# Swapping antibody side chains against ParE

Our target is the plasmid stabilization protein ParE, from Hyphomicrobiales.

Here is its sequence: MTPRLTREAVADLSRLYIDGFETFGSRQADRYAEGLEATLGRIAAYPRMACERPEFDPPLRLHPYGSHLIVYLISEDEDVLVIRILNARQDWQAALS

And here is our starting antibody Fv, numbered sequentially along each chain: VH: QVQLQQSGAELVRPGTSVKISCKASGYDSDDYNMGWVKQRPGHGLEWIGDIQMDTGKKNYNEKFKGKATLTADTSSSTAYMQLSSLTSEDSAVYFCATDKFDIEYWGQGTTLTVSS VL: DIQMTQSSSSFSVSLGDRTTITCKASEDISGILAWFQQKPGNAPRLLISGADFLQTGVPSRFSGSGSGKDYTLSITSLQTEDVATYYCQQLNNYPATFGGGTKLEIK

Every structure and binding effect we discuss is computed, with nothing measured.

## Trial 1: L:F53H

We begin with L:F53H in CDR-L2, and predicted affinity rises. (H: and L: mark the antibody's heavy and light chains; unprefixed residues are ParE's.) Histidine rests against Y32 and G66, just as phenylalanine did. What changes is the neighbourhood: L:G50 gains a backbone hydrogen bond with G66, and H:D102 shifts its packing from F24 to Y32. Perhaps the smaller ring lets these loops settle. This design becomes our incumbent, the best so far.

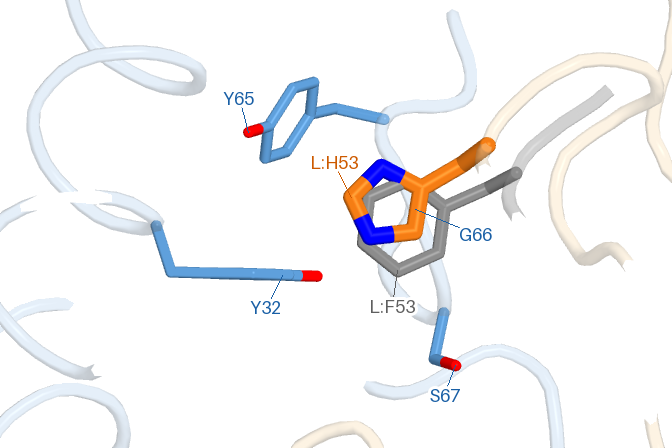
L:F53H beside Y32 and G66, with the old side chain gray, the new one orange and target residues blue. The close-ups each come from a single predicted structure, whose polar contacts are dashed; the description keeps to bonds found in a majority of the models.

## Trial 2: L:Y94R

With L:Y94R in CDR-L3, the modelled interaction gets stronger. Tyrosine hydrogen-bonded to D91 and leaned on Q93. Arginine forms a salt bridge with D91 and a hydrogen bond to Q93, although neighbouring L:N93 loses its own bond there. Meeting the aspartate with a full positive charge is the likely benefit. We keep the swap.

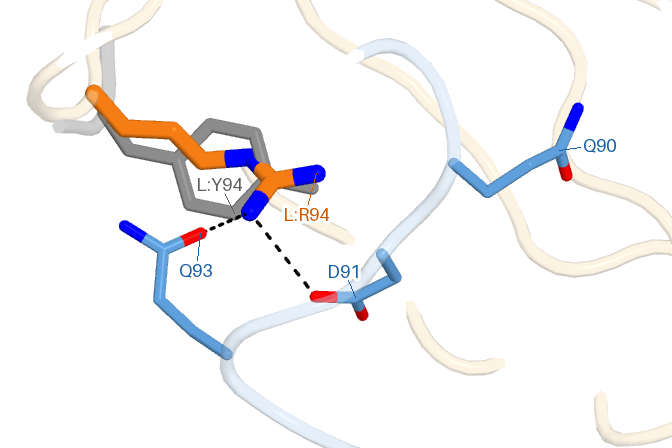
L:Y94R with Q90, D91 and Q93.

## Trial 3: H:S29Y, H:N33T, H:D99S

Now take H:S29Y and H:N33T in CDR-H1, with H:D99S in CDR-H3. The result is expected to be a stronger binder. Where serine had no lasting contact, H:Y29 reaches a target helix, lying against R15 and hydrogen-bonding to D19. H:T33 still packs against Q90 and now bonds to the backbone of D91. H:S99 stays against R89 and finds a hydrogen bond to N87, while H:D31 gains a salt bridge with R15.

Small hydroxyl side chains may suit the polar stretch around Q90, but we cannot divide the credit. All three swaps join the incumbent.

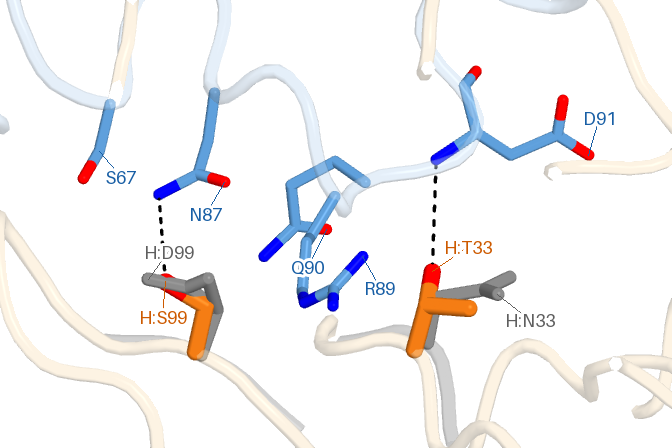
H:D99S and H:N33T with N87, R89, Q90 and D91.

## Trial 4: H:K57R, H:I103D

The design with H:K57R in CDR-H2 and H:I103D in CDR-H3 is superior by the score. Arginine preserves lysine's salt bridge with D91 and its contact with A94. Aspartate keeps isoleucine's contact with F24 but lets go of T23. Elsewhere, L:R94 recovers a bond to Q93 lost in the previous trial. These modest changes do not clearly explain the gain. Both swaps go forward.

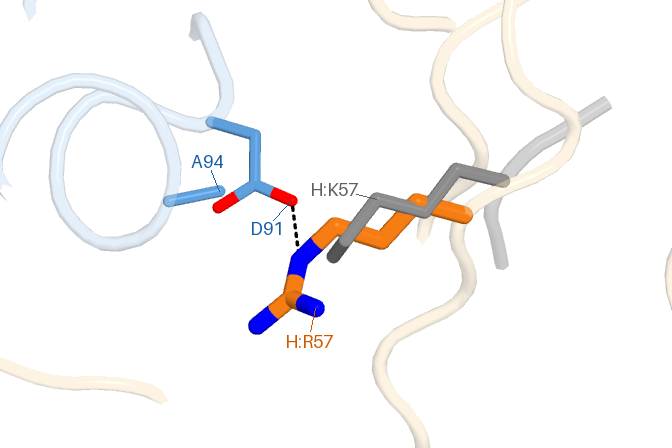
H:K57R beside D91 and A94.

## Trial 5: L:G31S

L:G31S in CDR-L1 leaves predicted affinity about where it was. Glycine only grazes P64, and so does serine, whose hydroxyl finds no partner on the target. The incumbent stays.

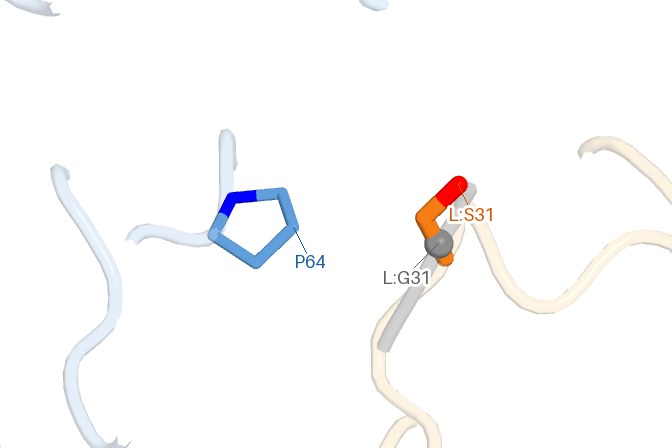
L:G31S near P64.

## Trial 6: H:R57E

Reverse a charge with H:R57E, and the modelled interaction gets weaker. The salt bridge with D91 goes, as does the packing against A94, and we now have two carboxylates close together. Because this swap comes alone, it is good evidence that D91 favors a positive neighbour over a negative one. We keep arginine.

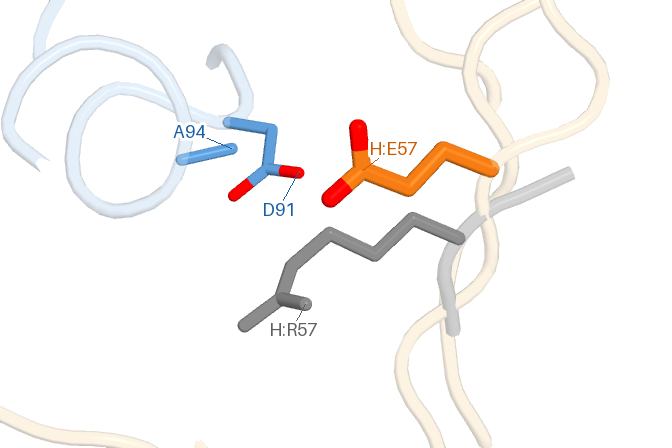
H:R57E with D91 and A94.

## Trial 7: H:R57D, L:I32W

Pair H:R57D with L:I32W in CDR-L1, and predicted affinity falls sharply. Aspartate holds neither D91 nor A94. Tryptophan keeps isoleucine's contact with L69 but trades P64 for L62 and W92. Meanwhile, H:S99 loses its hold on N87 and R89. The missing salt bridge probably matters, and the bulky ring may disturb the fit, but we cannot separate them. Neither swap stays.

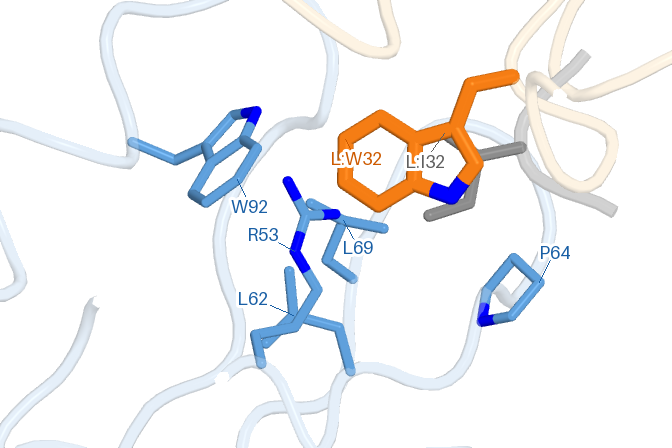
L:I32W among L62, P64, L69 and W92.

## Trial 8: L:S49Y

The framework variant L:S49Y is expected to be a much weaker binder. Serine hydrogen-bonded to the backbone of G66 and S67. Tyrosine merely lies against them, and H:D102 also loses its bonds to S67. We can infer that this target loop comes too close to accommodate a large ring. Serine remains.

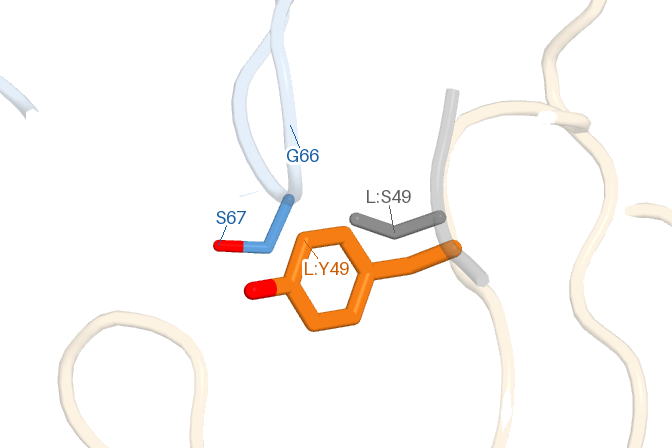
L:S49Y beside G66 and S67.

## Trial 9: H:Y29K, L:I32Q, L:R94G

With H:Y29K, L:I32Q and L:R94G, the modelled interaction gets far weaker. Lysine gives up tyrosine's contacts with R15 and D19. Glutamine retains L69 but loses P64. Glycine, having no side chain, abandons arginine's whole network with Q90, D91 and Q93. Trial 2 makes that last loss a reasonable suspect, though it is not isolated here. The incumbent stands.

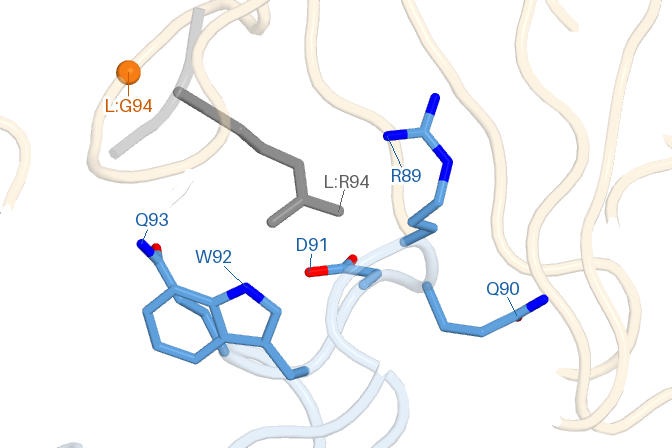
L:R94G with Q90, D91 and Q93.

## Trial 10: H:Y29W

H:Y29W is roughly level with the incumbent by the score. Yet tryptophan makes no lasting contact, so tyrosine's interactions with R15 and D19 are gone. Either they contribute little, or other shifts compensate: H:K100 moves its salt bridge from E22 to D19, and H:D28 no longer sits near the like-charged E22. We stay with tyrosine.

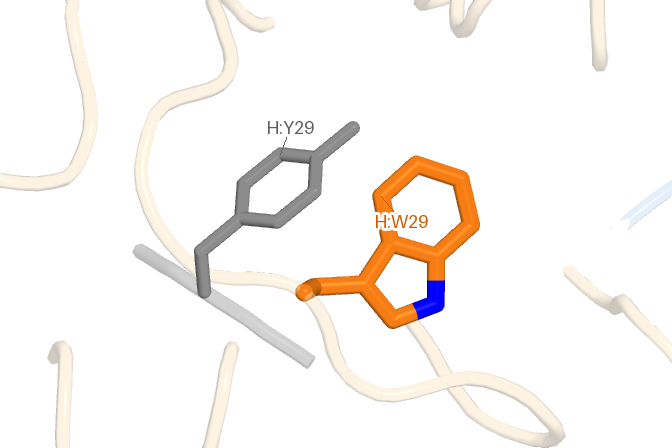
H:Y29W, with the old binder laid onto the new pose and no target residue near enough to draw.

## Trial 11: H:D102S, L:Q89R, L:R94Q

Next come H:D102S in CDR-H3, with L:Q89R and L:R94Q in CDR-L3. Predicted affinity falls steeply. The variant cannot be placed reliably on ParE, so we can reason only from the old contacts: H:D102 bonded to S67, L:Q89 to R89, and L:R94 paired with D91. An arginine facing R89 could be repelled, and glutamine cannot form a salt bridge, but the cause remains conjecture. We discard all three.

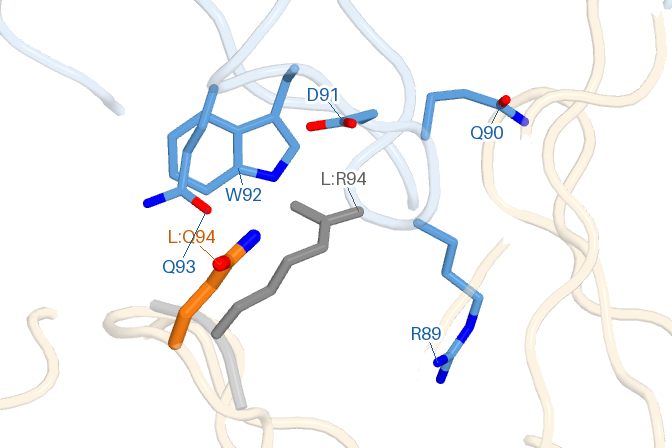
L:R94Q, with the variant laid onto the earlier design's pose beside Q90, D91 and Q93.

## Trial 12: L:Q55A

After L:Q55A in CDR-L2, the modelled interaction is essentially unchanged. Glutamine only brushed S67, and alanine makes no persistent contact, so there was apparently little to lose. The swap is not adopted.

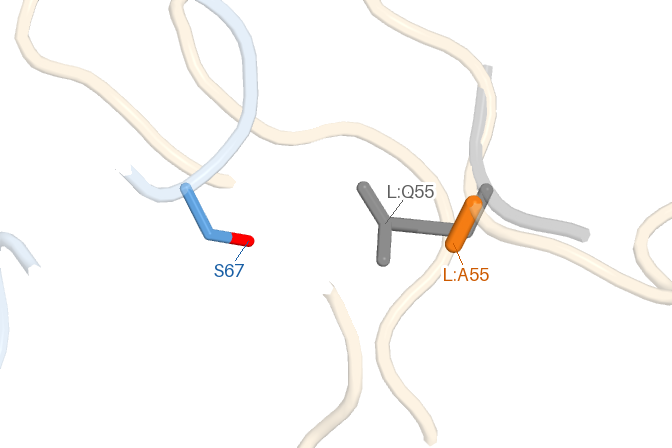
L:Q55A near S67.

## Trial 13: L:T56L

One position along, L:T56L is expected to bind about as well as the incumbent. Leucine keeps threonine's contact with F24 and also reaches Q28. Notice that touching more of the target does not automatically help. Threonine stays.

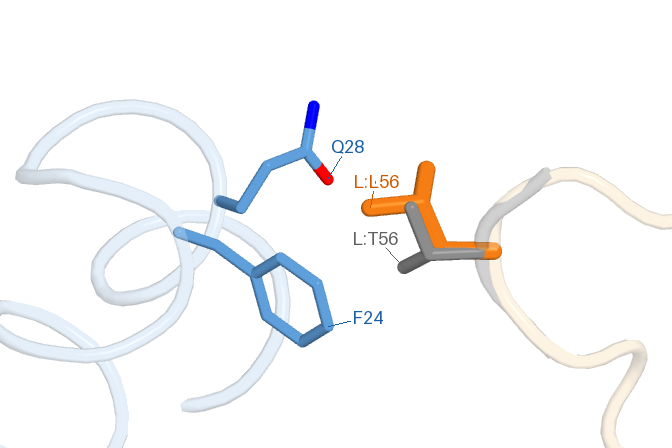
L:T56L with F24 and Q28.

## Trial 14: H:T33Y, L:S49G

The combination of H:T33Y and L:S49G is inferior by the score. Tyrosine rests against R89 and Q90 but lacks threonine's hydrogen bonds to Q90 and D91. Glycine gives up serine's bonds to the target backbone and scarcely reaches G66. Both sites lose polar contacts, so either could be responsible. We keep neither.

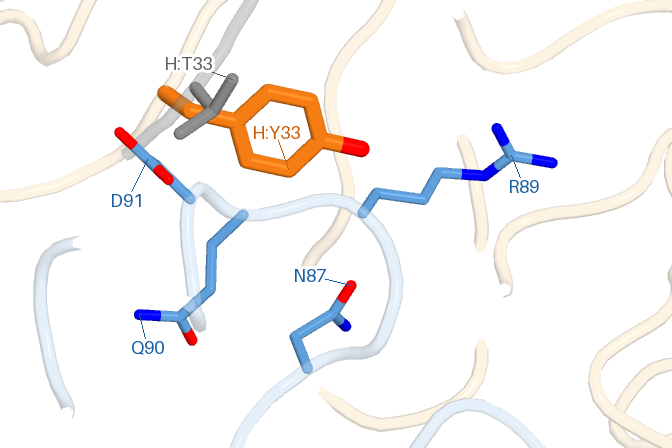
H:T33Y with R89, Q90 and D91.

## Trial 15: H:F101I, H:D103N, L:S30G

Predicted affinity falls with H:F101I and H:D103N in CDR-H3, plus L:S30G in CDR-L1. Phenylalanine nestled among the helical residues L16, D19, G20, F24 and Y32. Isoleucine preserves the backbone bond to N87 but no longer reaches L16 or Y32. The other swaps change little: H:N103 still meets F24, and L:G30 still skims P64. An underfilled pocket is therefore plausible, though unproven. The incumbent remains.

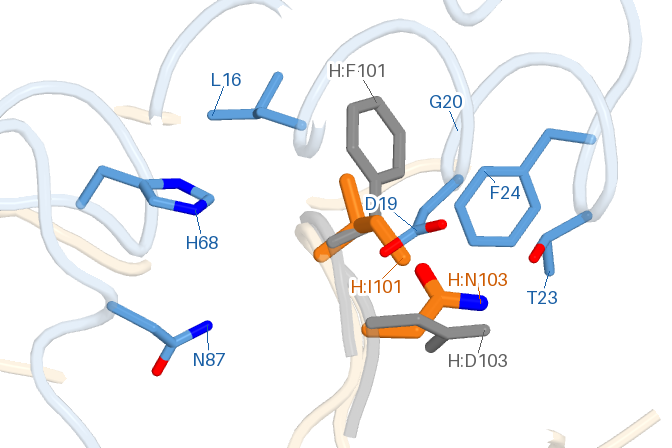
H:F101I and H:D103N with L16, D19, G20 and F24.

## Trial 16: H:Y32R, L:S49T, L:G50D

Combine H:Y32R in CDR-H1, L:S49T in the framework and L:G50D in CDR-L2, and the design is far inferior by the score. Arginine, like tyrosine before it, hardly meets Q90. Threonine bonds to S67 and touches R89, while aspartate presses against P64 and G66 and bonds to the backbone of H68.

However, both light-chain positions lose their bonds to the G66 backbone, and H:S99 loses N87 and R89. Crowding at this loop would agree with trial 8, though no swap is isolated. None is kept.

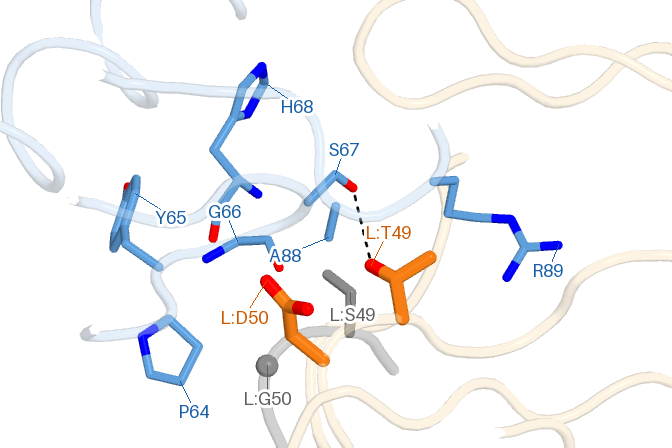
L:G50D and L:S49T with P64, G66, S67, H68 and R89.

## Trial 17: H:K100R, L:S49A, L:N93D

With H:K100R, L:S49A and L:N93D, predicted affinity holds about steady. In CDR-H3, arginine forms salt bridges with both D19 and E22, where lysine bridged only E22. Alanine stays against G66 without serine's hydrogen bonds, and in CDR-L3 aspartate keeps asparagine's bond to Q93. H:Y29 also loses D19. Gains and losses may cancel, or each may be small. The incumbent is unchanged.

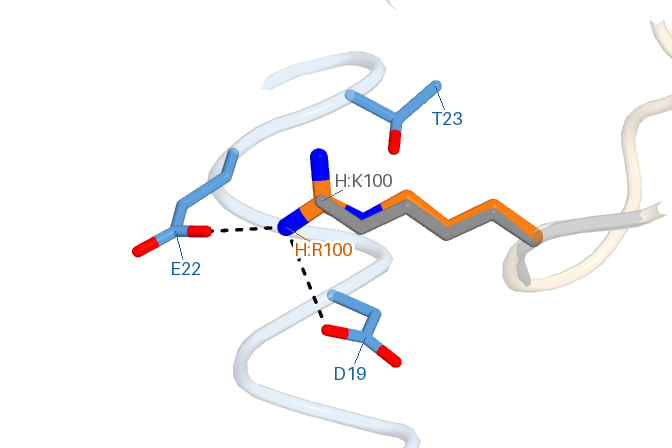
H:K100R with D19, E22 and T23.

## Trial 18: H:R57L, H:Y105H, L:R94H

The variant carrying H:R57L, H:Y105H and L:R94H is expected to be a far weaker binder. Leucine only grazes A94, and L:H94 only grazes Q93, so both salt bridges to D91 disappear. In CDR-H3, H:H105 loses just a faint contact with T23. The lost charge pairs are the likeliest cause, although H:Y29 also comes away from its helix. We reject these swaps.

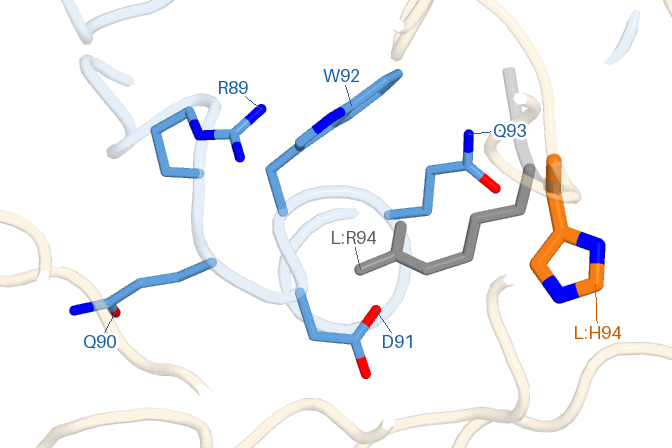
L:R94H with Q90, D91 and Q93.

## What ParE wants from a binder

Our overall best is the incumbent from trial 4, carrying H:S29Y, H:N33T, H:K57R, H:D99S, H:I103D, L:F53H and L:Y94R. It is expected to be a much stronger binder than the start, and its interface is predicted with confidence.

Here is its sequence: VH: QVQLQQSGAELVRPGTSVKISCKASGYDYDDYTMGWVKQRPGHGLEWIGDIQMDTGRKNYNEKFKGKATLTADTSSSTAYMQLSSLTSEDSAVYFCATSKFDDEYWGQGTTLTVSS VL: DIQMTQSSSSFSVSLGDRTTITCKASEDISGILAWFQQKPGNAPRLLISGADHLQTGVPSRFSGSGSGKDYTLSITSLQTEDVATYYCQQLNNRPATFGGGTKLEIK

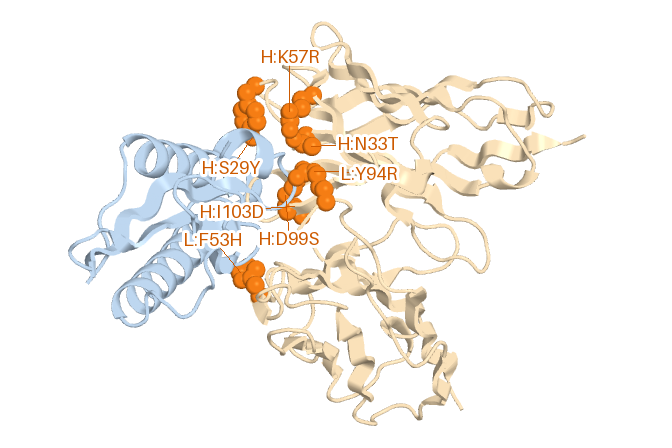
The whole final complex, with the target pale blue, the binder pale orange and side chains that differ from the start as orange spheres.

So what do the predictions favor? First, positive charge around D91, supplied by arginines at H:57 and L:94. Single swaps support this at both positions.

Second, they favor small residues against G66 and S67: serine at L:49, with alanine apparently tolerated, and probably glycine at L:50. Nearby, at L:53, histidine is preferred to phenylalanine.

Third, on the less certain evidence of combined swaps, they favor an aromatic ring at H:101 against the helices, and small hydroxyl side chains at H:33 and H:99 along N87 to D91. The best design also meets R89 with H:E104 and L:Q89, neither tested alone.

The swaps at L:31, L:55 and L:56 make little predicted difference, as does exchanging tyrosine for tryptophan at H:29. What the predictions advise us to avoid is an acid at H:57, the loss of D91's positive partners, and bulk against the G66 loop.